The starting design is a 79-residue minibinder modelled against a thioredoxin family protein from Nocardioides. Every structure and binding effect described here comes from computation rather than experiment.

Target sequence: MTLGLVRPTTDDDFTDVVLGAAGPVLVAFHAGASAPPYVDDLAYDAPWLTCVRLDADRWPRTPAAYRVLRLPTVLVFAGGEPVLTLDGGQPLVTVRRLLDALR

Starting design: MLYDPKDYDIVEVRAKQDEDGNYRVLEVNGEPGKEVFEDAEELIKYYKKKYPNIKHIRVYYDEEEDLLVFEFIVKKKKN

The two are predicted to dock like this:
Amino acid sequence: MTLGLVRPTTDDDFTDVVLGAAGPVLVAFHAGASAPPYVDDLAYDAPWLTCVRLDADRWPRTPAAYRVLRLPTVLVFAGGEPVLTLDGGQPLVTVRRLLDALR
Amino acid sequence: MLYDPKDYDIVEVRAKQDEDGNYRVLEVNGEPGKEVFEDAEELIKYYKKKYPNIKHIRVYYDEEEDLLVFEFIVKKKKN
Repeated sequence: MTLGLVRPTTDDDFTDVVLGAAGPVLVAFHAGASAPPYVDDLAYDAPWLTCVRLDADRWPRTPAAYRVLRLPTVLVFAGGEPVLTLDGGQPLVTVRRLLDALR
Repeated sequence: MLYDPKDYDIVEVRAKQDEDGNYRVLEVNGEPGKEVFEDAEELIKYYKKKYPNIKHIRVYYDEEEDLLVFEFIVKKKKN
């Protein structure tokens, strides 16, 4: 039985899912089939944070709009504004500490 | 993400994680730094206290230098 805690988002629903969200949203921009592995773990461990993924190979407009230069890249949004950019892979412990510093 | 340099400064902190996992600051905007932090949370809290107008934080790994870069986007005070 698989629980999908990291929801996909697209160029067509990004505004509603991410910019319109009531709380902070982590967006994992990725190429290929899946987001960075730590995103699944983080979504499980941080219920205060909405985690979504966007396949930049399929949905190129949103990454371009936010100047996502490398994949994978994580953006964290709060109040409809990007507040944190994580470029490249980071250990889960580091990502968790960065997110705690932003609460 | 467009941060107009007329309105924003960048504070670039270049740090290296040592064998114990501590973050040792090497440079701040090209000037030598000496701070050491137990983790990234402590590093960020320190700079948020020093620069209360931080609007965005970008973190990336510099493969050429083998170090972590923290870019704090700080809103300028008006002249």

The binder's third strand pairs with a target strand, with binder I57 and V59 making backbone hydrogen bonds to target V83, T85 and D87. Alongside, the binder's first helix rests on the target helix bearing R97, L98, D100 and A101. Each design mutates the parent sequence, the best binder up to that point.

## Design 1: positions 23, 41 and 60

In Y23→E/E41→K/Y60→V, the original tyrosines hydrogen-bond to target T94 and lie against target D87, respectively, while E41 touches target R97, D100 and A101. Predicted binding is weakened relative to the parent sequence. No reliable pose emerges, so the loss cannot be traced to one mutation.

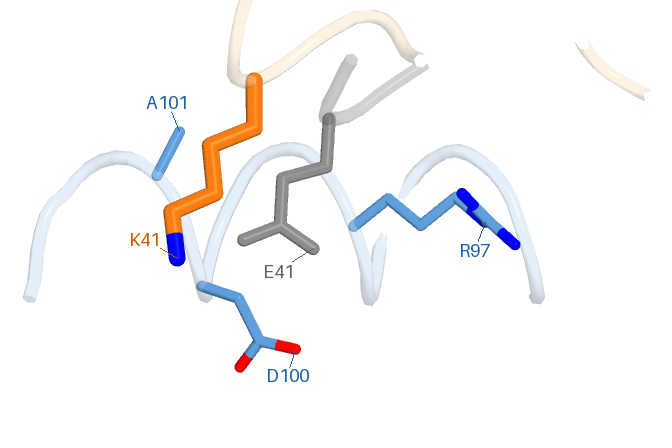
E41→K beside target R97, D100 and A101, with the old side chain gray, the new one orange and target residues blue. The close-ups each come from a single predicted structure, whose polar contacts are dashed; the text goes by what most predictions agree on, which may be fewer bonds.

## Design 2: positions 41 and 56

E41→D/H56→D alters the same glutamate and a strand histidine that touches target P82 through L84 and hydrogen-bonds to target P82 and T85. With these mutations, contact with the target should weaken greatly. The binder has no dependable placement, though a short, charged aspartate plausibly covers this largely nonpolar stretch poorly.

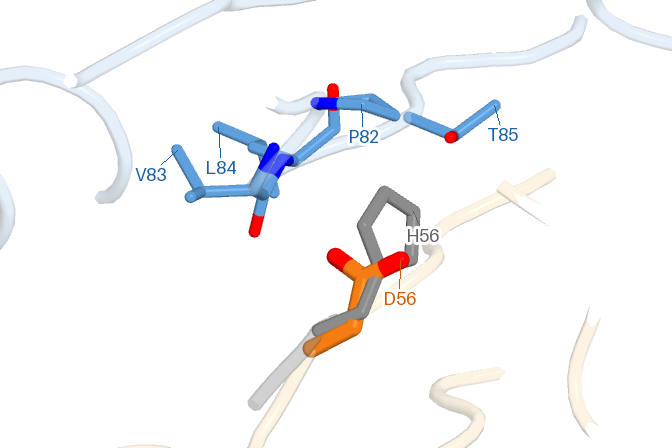
H56→D with target P82, V83, L84 and T85.

## Design 3: position 57

I57→V removes a methyl group from a strand residue resting on target L84. For predicted binding, the mutation is detrimental. The pose becomes uncertain, leaving no contacts to explain why.

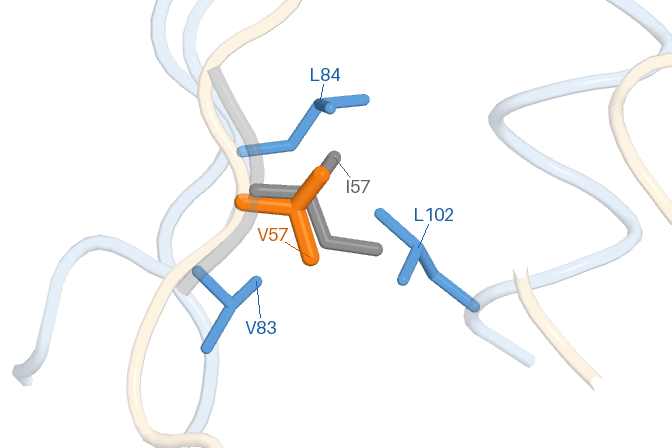
I57→V with target V83, L84 and L102.

## Design 4: positions 39, 41 and 60

D39→Y/E41→I/Y60→F replaces a salt bridge partner of target R97, the glutamate beside it and the tyrosine on target D87. Owing to these mutations, the modelled complex weakens. Again no pose is trustworthy; tyrosine cannot form the salt bridge, but that is only one possible cause.

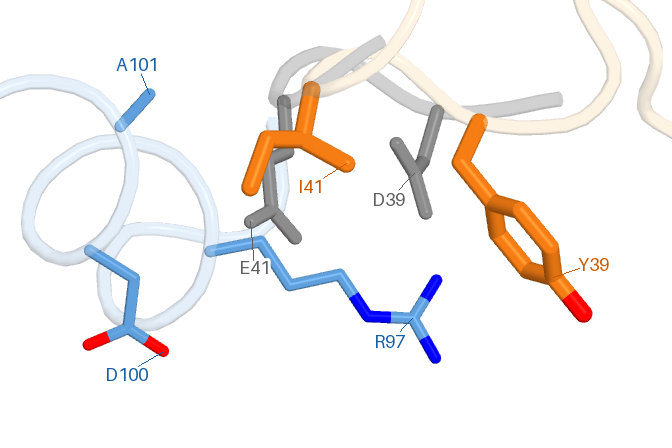
E41→I and D39→Y with target R97, D100 and A101.

## Design 5: positions 58 and 59

R58→I/V59→L changes two strand residues, the first lying on target T85 and the second on target L86 and L98. Predicted binding improves, and this becomes the parent sequence. I58 keeps its contact, while L59 retains the backbone pairing and also reaches target Q90. Isoleucine favors strands and leucine may fill the space better, but their contributions are not separated.

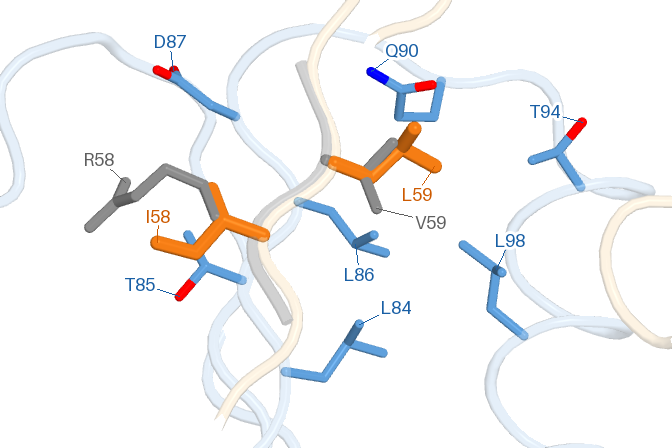
V59→L and R58→I with target L84 through D87, Q90, T94 and L98.

## Design 6: positions 41, 61 and 68

Before E41→Q/Y61→Q/L68→W, E41 touches target A101, Y61 grazes target D87 and Q90, and L68 grazes target Q90. Once the mutations are applied, binding should remain about the same, so the parent sequence stays. Q41 adds target R97, W68 settles on target Q90, and binder K48 hydrogen-bonds to the target backbone, while Q61 has no stable contact. These changes may be minor or may cancel.

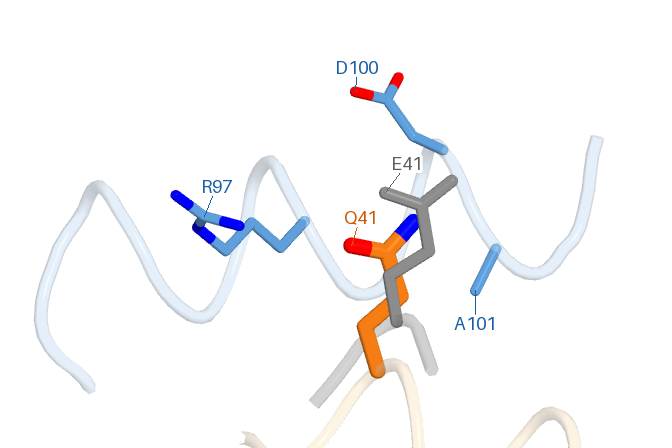
E41→Q with target R97, D100 and A101.

## Design 7: position 44

I44→V shortens a helix residue lying against target L98 and A101. The mutation is predicted to be beneficial and is carried forward. V44 touches only target A101, but binder E41 regains target R97, near the like-charged target D100, and binder K48 hydrogen-bonds to the backbone of target A101. The smaller side chain may let the helices sit together more comfortably.

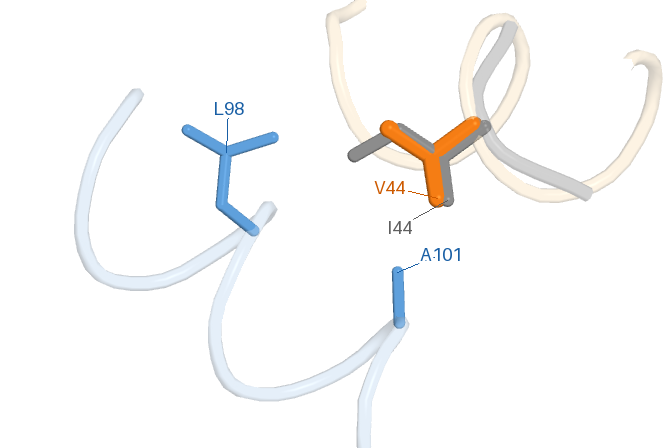
I44→V with target L98 and A101.

## Design 8: positions 24, 57 and 70

In R24→Y/I57→V/F70→Y, R24 has no lasting target contact, I57 rests on target L84, and F70 skims target L98. The modelled complex strengthens, giving a new parent sequence. Contacts at these positions are unchanged, but binder Y61 gains a backbone hydrogen bond to target D87, and binder Y23 loses its bond to target T94. Longer strand pairing may help. Since I57→V alone was unfavorable in design 3, its effect may depend on context, or its companions may outweigh it.

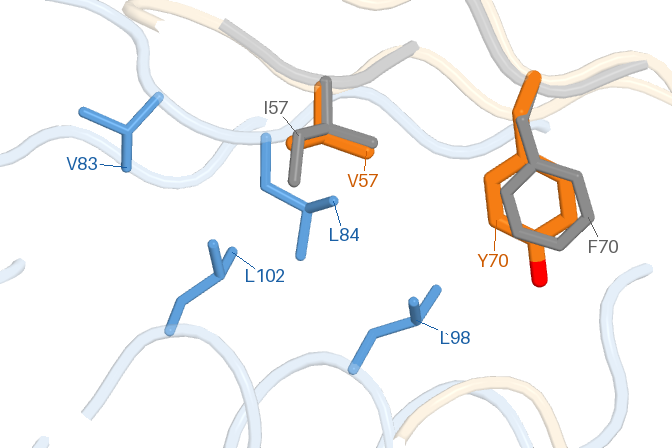
I57→V and F70→Y with target V83, L84, L98 and L102.

## Design 9: positions 2, 3 and 48

L2→W/Y3→F/K48→F changes two loop residues that brush target R67 and P82, respectively, and the lysine bonded to target A101. Predicted binding is far weaker than for the parent sequence. W2 lies on target R67, F3 has no steady contact, and F48 meets target A101 and L102. The lysine's hydrogen bond disappears, as do contacts from binder A40 and E41, suggesting a displaced helix.

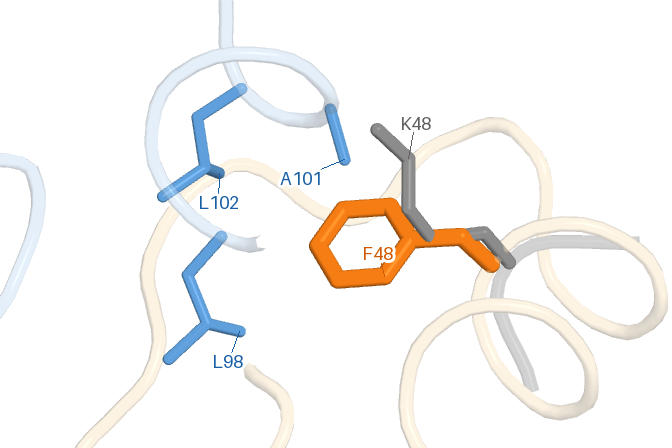
K48→F with target L98, A101 and L102, the old binder laid onto the new pose.

## Design 10: position 41

E41→R reverses a charge that touches target R97 and A101 and lies near target D100. Binding should persist roughly unchanged, and the mutation is not kept. R41 makes the same contacts without the like-charge pairing with target D100. That repulsion may be mild, or traded for another with target R97.

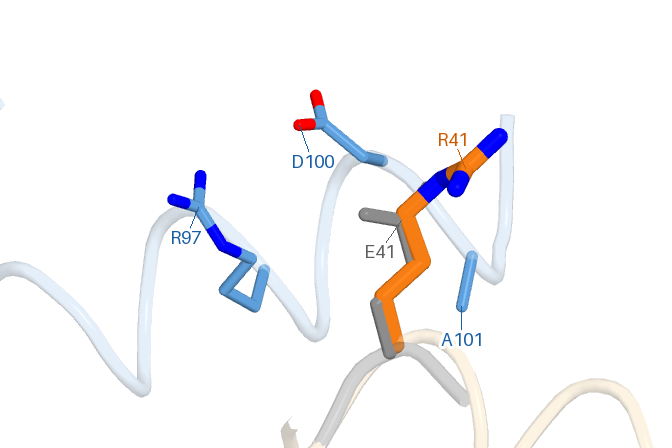
E41→R with target R97, D100 and A101.

## Design 11: position 61

Y61→H changes the residue whose backbone bonds to target D87. For predicted binding it is about neutral, and the parent sequence stands. H61 keeps the bond, which probably needs no particular ring.

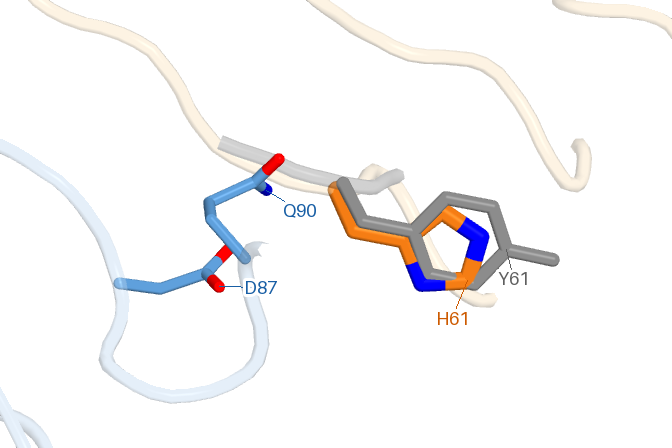
Y61→H with target D87 and Q90.

## Design 12: positions 41 and 58

E41→Q/I58→M replaces the glutamate on target R97 and A101 and the isoleucine on target T85. The modelled complex weakens sharply. Q41 bonds to the backbone of target R97 and M58 still touches target T85, but binder D39 loses its salt bridge, and binder K48 and Y61 their hydrogen bonds. Because design 6 tolerated Q41, suspicion falls on the flexible methionine, although the backgrounds differ.

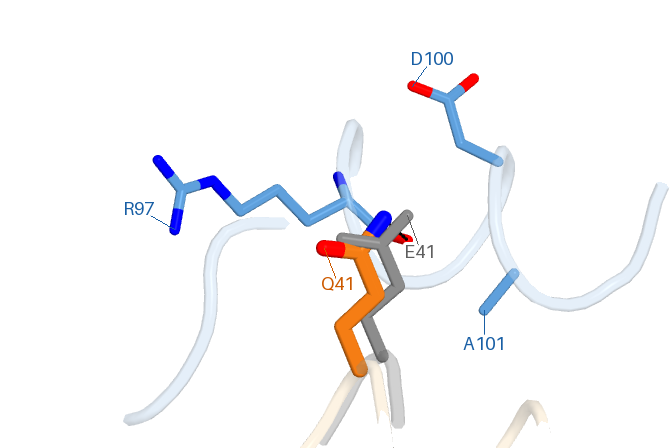
E41→Q with target R97, D100 and A101.

## Design 13: position 48

K48→F, now alone, replaces the lysine bonded to the backbone of target A101. Predicted binding is weakened. F48 rests on target L102 but cannot donate a hydrogen bond, suggesting that this helix end prefers a polar partner.

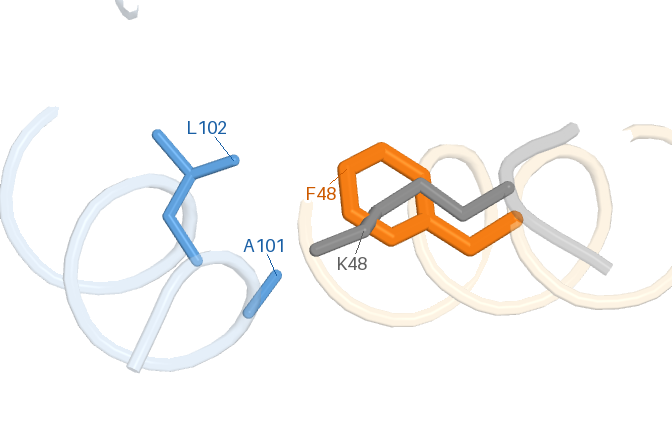
K48→F with target A101 and L102.

## Design 14: positions 48, 55 and 57

K48→L/K55→R/V57→I alters that lysine, another that forms a salt bridge with target E81, and the valine on target L84. Contact with the target should weaken. I57 keeps the valine's contacts, but L48 only grazes target A101 and L102, and R55 only grazes target P82 and V83. Losing both polar links is the likely cost.

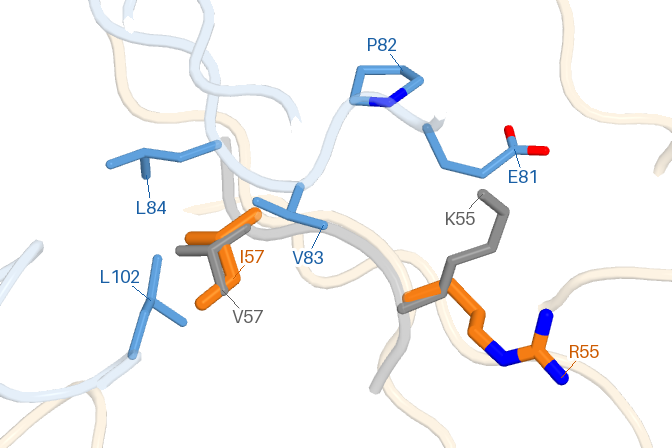
V57→I and K55→R with target E81 through L84 and L102.

## Design 15: position 59

L59→Y enlarges a strand residue touching target L86 and Q90. The mutation is predicted to be strongly detrimental. Y59 additionally reaches target T94 and L98, yet binder Y61 loses its backbone bond. The ring may be too bulky, prying open the end of the strand pair.

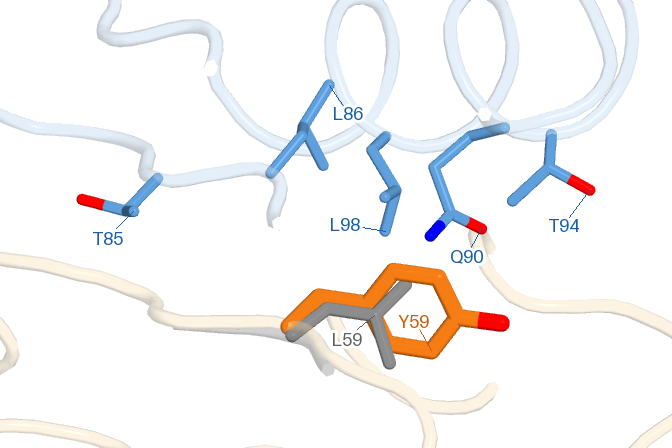
L59→Y with target T85, L86, Q90, T94 and L98.

## Design 16: positions 48 and 68

K48→F/L68→P changes the lysine bonded to target A101 and a fourth-strand leucine that brushes target Q90. The modelled complex weakens greatly. F48 lies on target L102, P68 makes no stable contact, and binder A40 and E41 lose target L98 and A101, respectively. The drop exceeds that of K48→F alone, perhaps because proline distorts the binder's sheet.

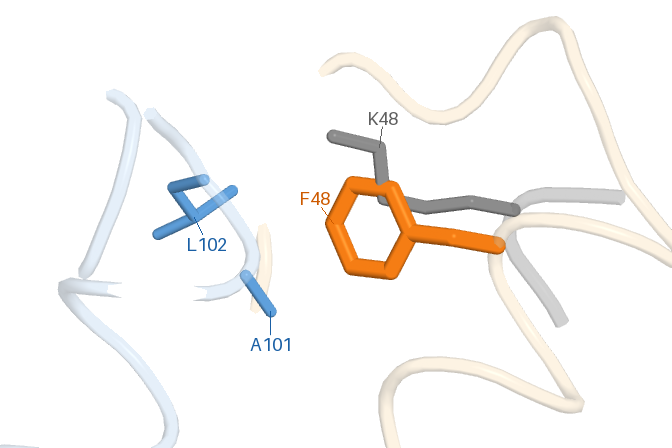
K48→F with target A101 and L102.

## Design 17: positions 2 and 65

L2→W/E65→K changes two loop residues, one skimming target R67 and one without steady target contact. Predicted binding is essentially unchanged, and neither mutation is kept. W2 lies against target R67 while K65 makes no lasting contact, so this peripheral packing appears to add little.

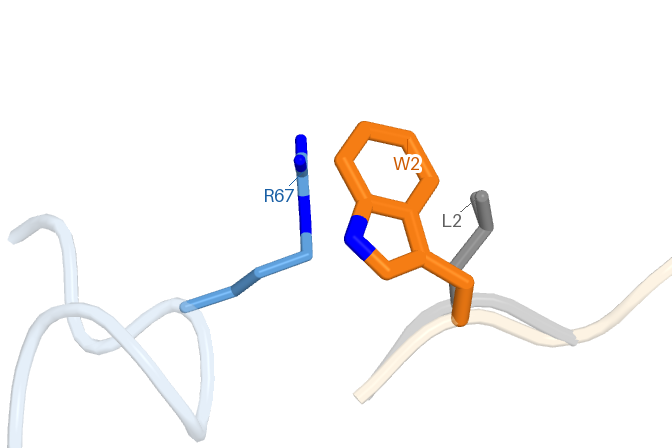
L2→W with target R67.

## What the target wants

The best binder is design 8, carrying R24→Y/I44→V/I57→V/R58→I/V59→L/F70→Y. It has a confidently modelled interface and far better predicted binding than the start.

Final sequence: MLYDPKDYDIVEVRAKQDEDGNYYVLEVNGEPGKEVFEDAEELVKYYKKKYPNIKHVILYYDEEEDLLVYEFIVKKKKN

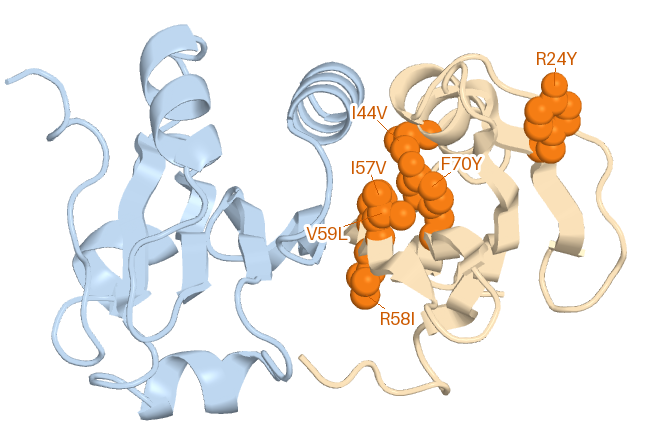
The final complex, with the target pale blue, the binder pale orange and side chains that differ from the start as orange spheres.

The predictions favor a binder strand paired with target V83, T85 and D87 through the backbones of positions 57, 59 and 61. The best design presents H56 to target P82 through T85, branched nonpolar residues at 57 and 58, and leucine at 59. Against the target helix, the predictions favor a small valine at 44 beside A40, and a lysine at 48 that bonds to the backbone of target A101. Salt bridges from binder D39 to target R97 and binder K55 to target E81 appear worth keeping, although neither was tested alone.

Position 41 accepts glutamate or arginine, and 61 tyrosine or histidine. The predictions argue against tyrosine at 59 and nonpolar residues at 48 and, less directly, against aspartate at 56, methionine at 58 and proline at 68. Extra packing is not expected to pay when it costs the hydrogen bonds that secure strand and helix.